Engineer: The target is acyl carrier protein from Fusobacterium: MTTYEKVLKIIKENELVDSEVEITPEKNLIFDLHFDSVKLMGLLFEIEQEFDISIINDTSNYKFFTVETIPDIVTLIDDLLL

The starting nanobody, numbered sequentially along its chain, is: EVQLVESGGGLVQAGGSLRLSCAASGFISNILQTTWYRQAPGKEREWVAAIFPDGGTVYADSVKGRFTISRDNSKNTVYLQMNSLKPEDTAVYYCNVLRLIGRREAEQYWGQGTQVTVSS

Here is the predicted structure of the unmutated complex.
């Protein structure tokens, strides 16, 4: 599975987006997918477990809090895994 | 430039309470979050709690139900109310402000820390 597919699976399995909303790469996490701060933190916690990376405790990874779309998150994950 | 100053730390017996403050010396625009971290001697820095512009709050499992983060925008101050303190809460507590400065670019502000010591 690609990094994008893994992130999408996390979002669906944790019901972070309303099932009536189509999830596409161009959609904005806040404005289109209706993430609030608590949901974004929950997503980041799940990403840490899935990819075995440190985001929340590692302050050098602050850019994860600036993301606007799912591909933005995917890019940051892939950069960390290199 | 703007400085963050933590205060409210001290020595307290287990089961006691303290309220930490994180005060900014001036206005900080475009805040993404304010976060409390703590670091005990010989240990890695640990995330404790965060508050967001939308009013959302998130807590580490180890403090959930005992600590409350809050904000007073009129005083440029974020608080950490710590109740039911345990010796394991002994640490230097640091406040961190993450500020958006451009498209997917951000800047961090750190305080100098305040010591919390919980005796048994």
């Amino acid at each position: 599975m690609t990094t994008y597919e893994k992130v999408l699976k996390i979002i669906k399995e944790n019901e972070l987006v309303d099932s009536e909303v189509e999830i596409t790469p161009e959609k904005n996490l806040i404005f289109d997918l209706h993430f609030d701060s608590v949901k974004l933190m929950g997503l980041l916690f799940e990403i840490e477990q899935e990819f075995d990376i440190s985001i929340i405790n590692d302050t050098s990874n602050y850019k994860f809090f600036t993301v606007e779309t799912i591909p933005d998150i995917v890019t940051l994950i892939d950069d960390l895994l290199l | 430039e703007v400085q963050l100053v933590e205060s409210g730390g001290g020595l307290v017996q287990a089961g006691g309470s303290l309220r930490l403050s994180c005060a900014a010396s001036g206005f900080i625009s475009n805040i993404l979050q304010t976060t409390w971290y703590r670091q005990a001697p010989g240990k890695e820095r640990e995330w404790v709690a965060a508050i967001f512009p939308d009013g959302g709050t998130v807590y580490a499992d180890s403090v959930k139900g005992r600590f409350t983060i809050s904000r007073d925008n009129s005083k440029n101050t974020v608080y950490l109310q710590m109740n039911s303190l345990k010796p394991e809460d002994t640490a230097v507590y640091y406040c961190n402000v993450l500020r958006l400065i451009g498209r997917r670019e951000a800047e961090q502000y750190w305080g100098q820390g305040t010591q919390v010591t919980v005796s048994s």

Analyst: Every structure and binding outcome here comes from computation, with no experimental measurement behind it.

Engineer: In the binder's CDR3, Leu100 rests against target Thr66. What does Leu100Phe do?

Analyst: It ranks worse, so the starting design remains the template. Phe100 makes no consistent target contact, although binder Tyr37 gains a hydrogen bond to the backbone of target Ile56. The rigid ring probably fits this spot less well than leucine.

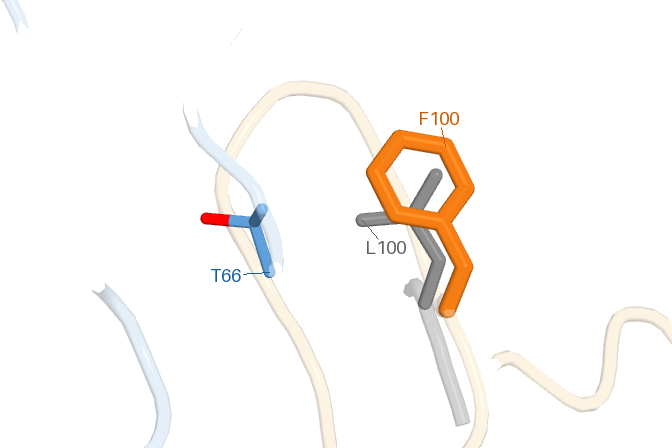
Leu100Phe beside target Thr66, with the old side chain gray, the new one orange and the target blue. In every panel, a dashed line is a polar contact in that particular model; a bond that most other predictions lack is treated as absent in the text.

Engineer: Next come Val58Lys, Arg103Asn and Gln108Leu together. In CDR2, Val58 touches target Val38, Met41 and Phe45. In CDR3, Arg103 forms a salt bridge with target Glu68, while Gln108 meets target Tyr62 and hydrogen-bonds to the Thr59 backbone.

Analyst: This mutant ranks far worse, with no reliable predicted binding arrangement. Placing a charge against a hydrophobic patch is a plausible cause, but the three mutations can't be separated.

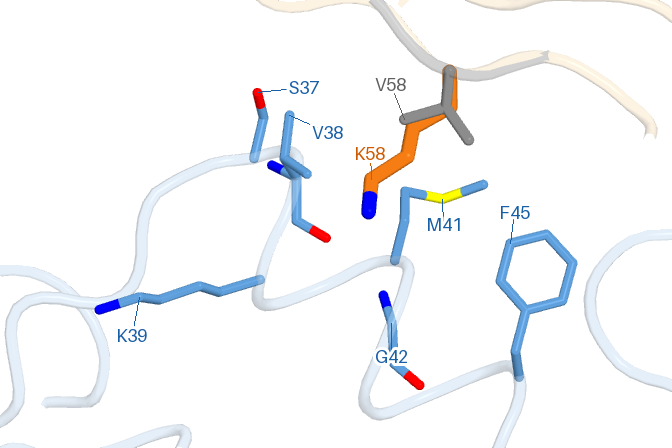
Val58Lys, overlaid on the template's pose, near target Val38, Met41 and Phe45.

Engineer: Asp54 in CDR2 hydrogen-bonds to both the side chain and backbone of target Ser37. How does Asp54His fare?

Analyst: It is expected to be a much weaker binder, and its placement is uncertain. A bulky imidazole probably can't reproduce the compact carboxylate's two bonds.

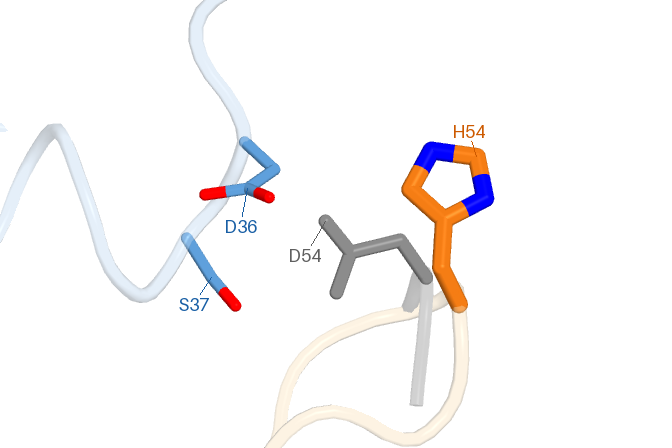
Asp54His beside target Asp36 and Ser37.

Engineer: What about Val58Arg alone, where valine meets target Val38, Met41 and Phe45?

Analyst: That is computed to be strongly unfavorable, and no dependable pose emerges. These nonpolar neighbors likely offer nothing to compensate for stripping water from a charged group.

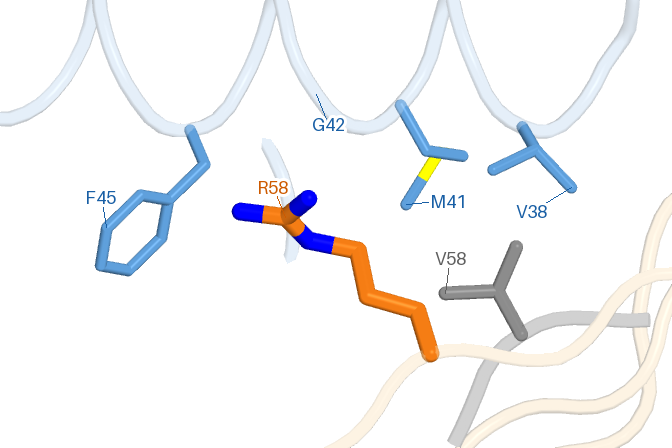
Val58Arg near target Val38, Met41 and Phe45.

Engineer: Now combine Phe52Trp and Thr57Gln in CDR2 with Arg104Lys in CDR3. Phe52 lies against target Ser37 and Met41, Thr57 grazes target Val38, and Arg104 touches target Thr66 and forms a salt bridge with Asp72.

Analyst: The mutant ranks better and becomes the template. Trp52 and Gln57 keep their predecessors' contacts. Lys104 retains the salt bridge, meets target Glu68 and makes a backbone hydrogen bond with Thr66. Binder Arg103 also leans on target Glu68, and binder Tyr37 bonds to the target's Ile56 backbone, though Val58 loses target Val38. CDR3 may sit more snugly, but no single mutation can take the credit.

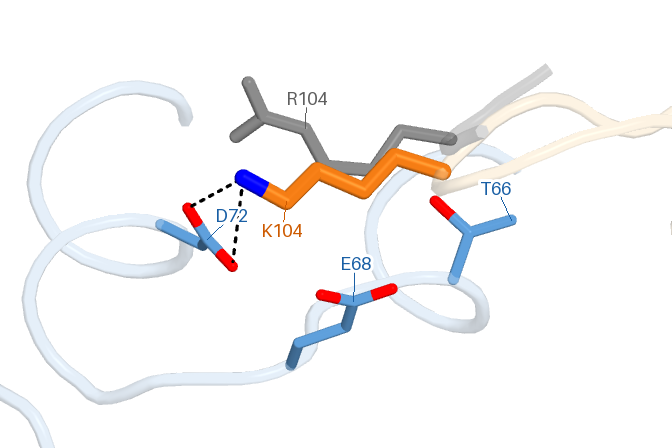
Arg104Lys among target Thr66, Glu68 and Asp72.

Engineer: Ala106 in CDR3 sits against target Tyr62. What happens with Ala106Thr?

Analyst: It ranks far worse, and the complex can't be modelled with confidence. A branched side chain may need more room than the tyrosine leaves.

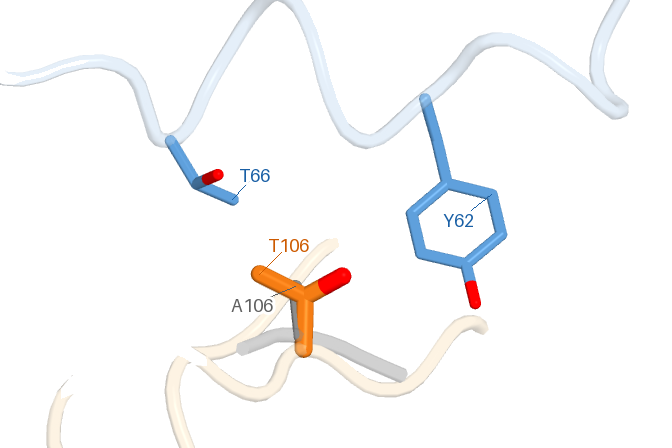
Ala106Thr, overlaid on the template's pose, beside target Tyr62 and Thr66.

Engineer: The template's Trp52 touches target Ser37 and Met41. Suppose Trp52Phe restores the original residue?

Analyst: This is expected to be a stronger binder, and it is the new template. Phe52 holds the same contacts while binder Val58 regains target Val38, so the smaller ring probably lets CDR2 settle better. The earlier gain evidently came from Gln57, Lys104 or both, and both stay.

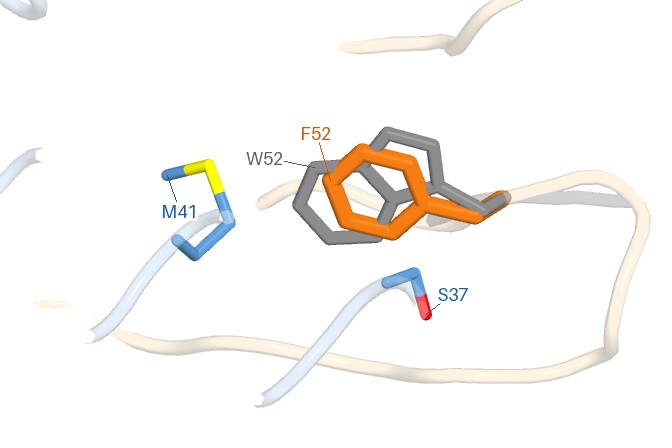
Trp52Phe against target Ser37 and Met41.

Engineer: And Ala106Asn, replacing the methyl that touches target Tyr62?

Analyst: The change is computed to be highly unfavorable, leaving the binder's position unresolved. The amide is larger and more polar, and either property could disturb a close nonpolar contact.

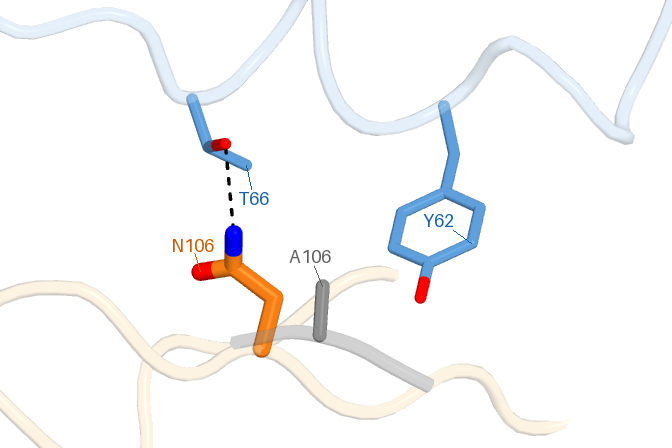
Ala106Asn beside target Tyr62 and Thr66.

Engineer: Consider Phe52Trp, Asp54Arg and Val58Leu together. Phe52 meets target Ser37 and Met41, Asp54 bonds to target Ser37, and Val58 covers target Val38, Met41 and Phe45.

Analyst: They rank far worse, with no trustworthy pose. Losing Asp54 is a reasonable suspect given the histidine result, but this mutant can't tell us how leucine alone behaves.

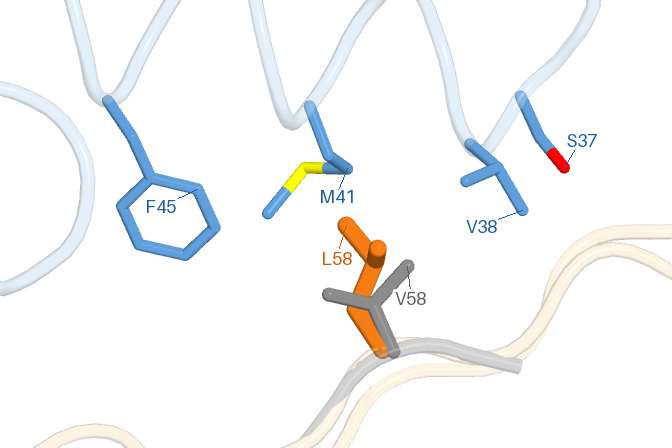
Val58Leu, overlaid on the template's pose, near target Ser37, Val38, Met41 and Phe45.

Engineer: Ala106Gly removes the side chain facing target Tyr62. What then?

Analyst: A much weaker binder is predicted. Gly106 makes a backbone hydrogen bond with that tyrosine, but binder Lys104 loses target Glu68, and a hydrogen bond from framework Arg45 to target Thr59 disappears. The methyl probably both fills space and restrains the loop.

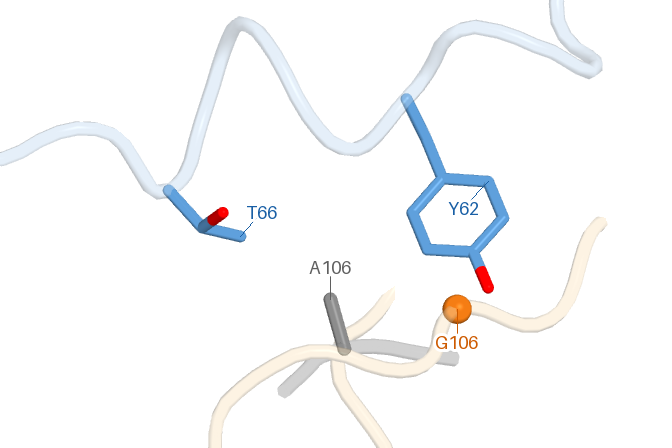
Ala106Gly beside target Tyr62 and Thr66.

Engineer: Gly56 in CDR2 only brushes target Ser37 and Val38. How does Gly56Asp compare?

Analyst: It ranks far worse. Asp56 reaches target Val38 but lies near the like charge of target Asp36. Binder Asp54 loses both bonds to target Ser37, and Val58 loses target Phe45. Repulsion may displace the loop, so even a marginal position can disrupt important neighbors.

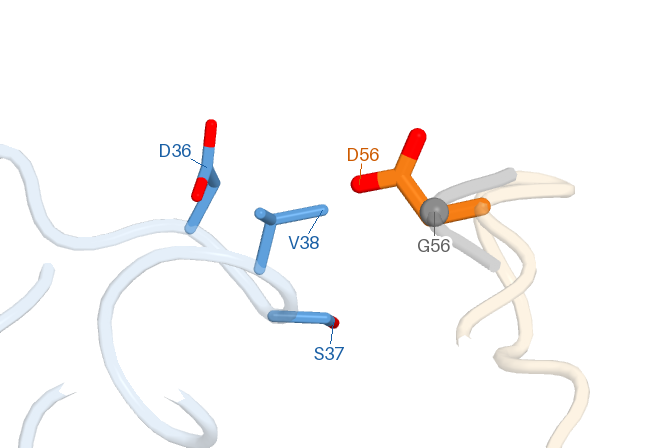
Gly56Asp near target Asp36, Ser37 and Val38.

Engineer: What does Phe52Asn do to the binder's contact with target Ser37 and Met41?

Analyst: It is computed to be very unfavorable, and no convincing complex forms. A small polar amide likely can't cover the methionine as either aromatic ring does.

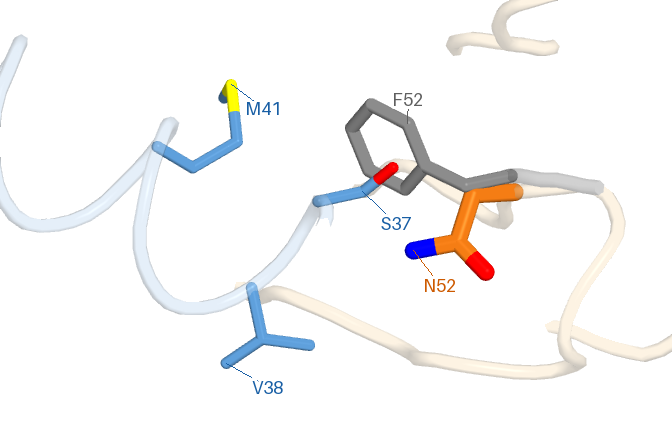
Phe52Asn near target Ser37, Val38 and Met41.

Engineer: Gln108 touches target Tyr62 and bonds to the Thr59 backbone. Does Gln108Glu change much?

Analyst: Yes, it ranks far worse. Glu108 bonds to target Thr59, but the backbone bond and Tyr62 contact are gone. Binder Arg45 switches from target Thr59 to the Asn57 backbone, Leu98 loses target Phe65, and Arg103 loses its salt bridge. Glutamate lacks glutamine's hydrogen-bond donor, which may explain the rearrangement.

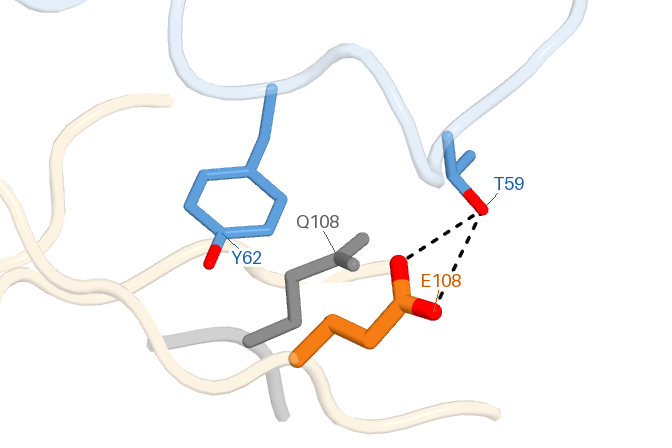
Gln108Glu beside target Thr59 and Tyr62.

Engineer: Asp54Asn keeps the size of the residue that bonds twice to target Ser37. How does it do?

Analyst: It is expected to bind much more weakly. Asn54 loses both bonds and merely skims target Asp36, while binder Phe52 shifts from target Met41 to Val38. Shape alone seems insufficient here, and the charged carboxylate is probably the better acceptor.

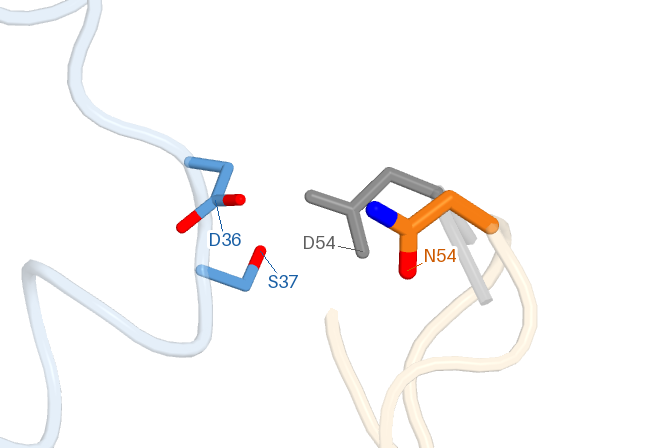
Asp54Asn beside target Asp36 and Ser37.

Engineer: What about Ala106His, at the contact with target Tyr62?

Analyst: That ranks far worse, with no credible placement. Histidine can stack with tyrosine, but there is probably too little space for a ring here.

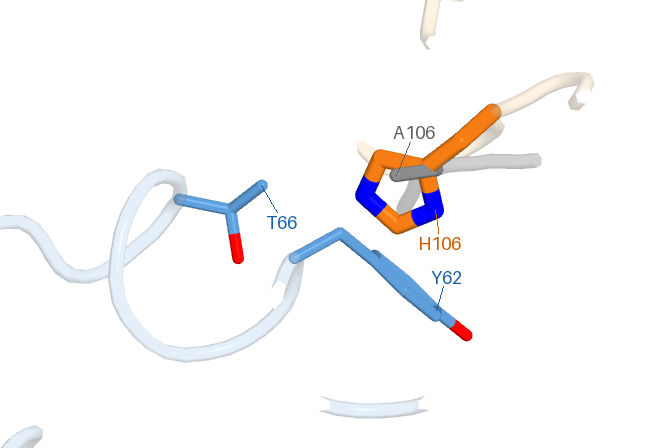
Ala106His beside target Tyr62 and Thr66.

Engineer: And Ala106Val, keeping the side chain against target Tyr62 nonpolar?

Analyst: It is computed to be strongly unfavorable. Val106 still touches the tyrosine, but binder Arg45 loses its bond to target Thr59 and Lys104 loses target Glu68, just as with glycine. The fit seems to depend on alanine's exact size.

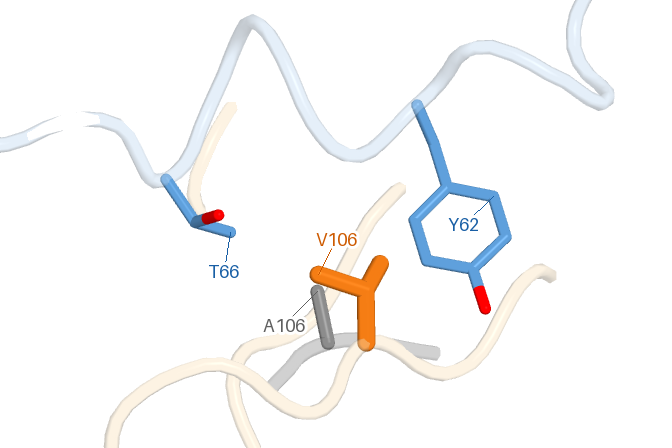
Ala106Val beside target Tyr62 and Thr66.

Engineer: Val58 contacts target Val38, Met41 and Phe45. How does Val58Phe fare?

Analyst: It ranks better and takes over as the template. Phe58 lies against target Ser37, Val38 and Met41, giving up Phe45, while binder Phe52 now also reaches target Phe65. The broad, uncharged ring probably covers this helical surface more fully.

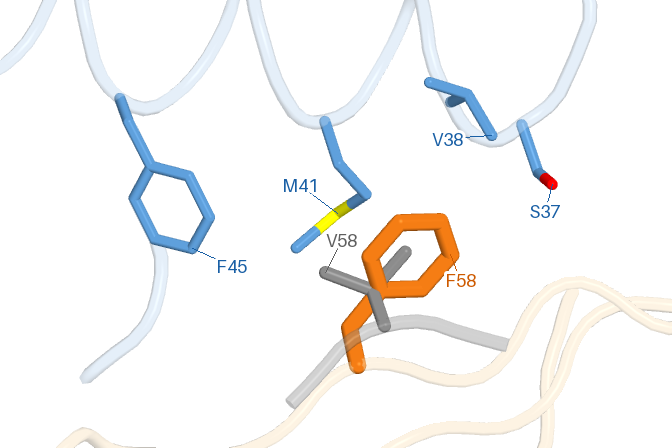
Val58Phe among target Ser37, Val38, Met41 and Phe45.

Engineer: With Phe58 on target Ser37, Val38 and Met41, what does Phe58Thr do?

Analyst: The prediction is a far weaker binder. Thr58 keeps target Val38 and Met41 but loses Ser37, and binder Phe52 no longer reaches target Phe65. A smaller, more polar side chain likely buries less of the patch.

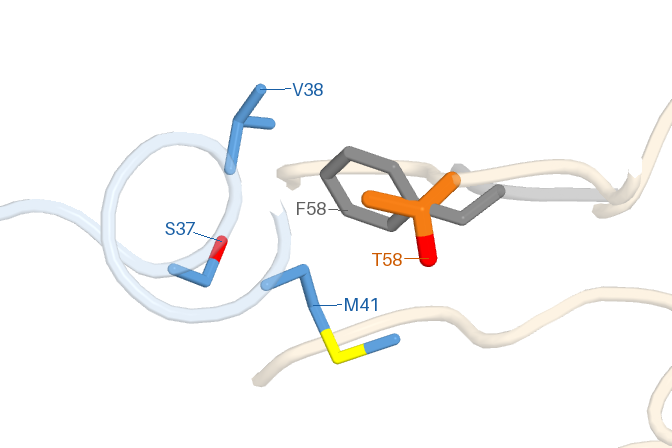
Phe58Thr near target Ser37, Val38 and Met41.

Engineer: Arg103 leans on target Glu68 and forms a salt bridge with it. What about Arg103Pro?

Analyst: It ranks about the same, and the template keeps arginine. Pro103 makes only glancing contact with that glutamate. The salt bridge may contribute little, or proline's rigidity may offset its loss; the contacts don't say which.

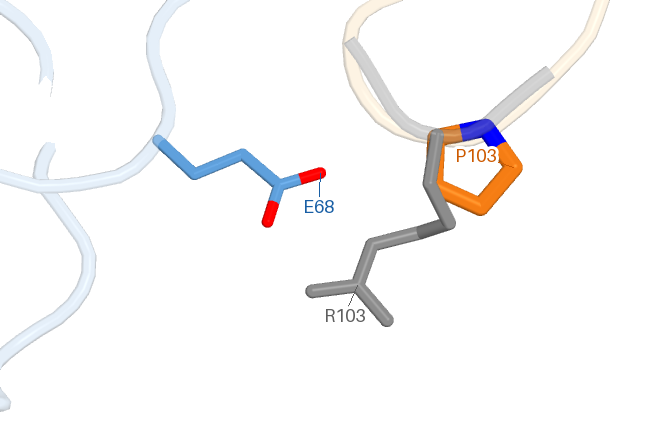
Arg103Pro beside target Glu68.

Engineer: Which design comes out best overall?

Analyst: The one carrying Thr57Gln, Val58Phe and Arg104Lys. It ranks far better than the start and has a confidently predicted interface. Its sequence is: EVQLVESGGGLVQAGGSLRLSCAASGFISNILQTTWYRQAPGKEREWVAAIFPDGGQFYADSVKGRFTISRDNSKNTVYLQMNSLKPEDTAVYYCNVLRLIGRKEAEQYWGQGTQVTVSS

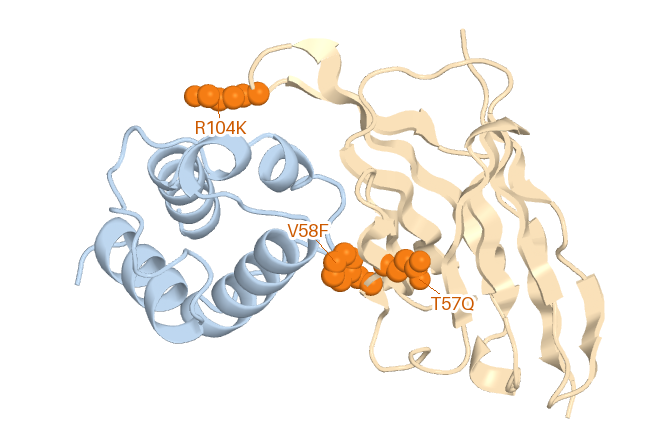
The final complex, with the target pale blue, the binder pale orange and the side chains changed by Thr57Gln, Val58Phe and Arg104Lys as orange spheres.

Engineer: So what does this target want from a binder?

Analyst: The predictions favor hydrophobic cover around target Val38 and Met41, with phenylalanine at binder positions 52 and 58, beside Asp54 bonding to target Ser37. In CDR3, they favor Leu100 against target Thr66, alanine's small methyl at 106 against target Tyr62, and the neutral amide of Gln108 at the target's Thr59 backbone. Lys104 pairs with target Asp72, though its benefit is never separated from that of Gln57, and position 103 tolerates losing its charge to proline.

Other modelled contacts go untested by mutation. Binder Trp47 covers target Met41, Phe45 and Ile56; binder Tyr37, Arg45 and Trp110 surround target Thr59; and binder Leu32, Gln33 and Leu98 meet target Phe65.

The predictions argue against charged or small polar residues at binder position 58, tryptophan or asparagine at 52, a bulky ring at 100, and acidic residues at 56 or 108. They also disfavor every replacement tried for Asp54 and Ala106, even those that look conservative.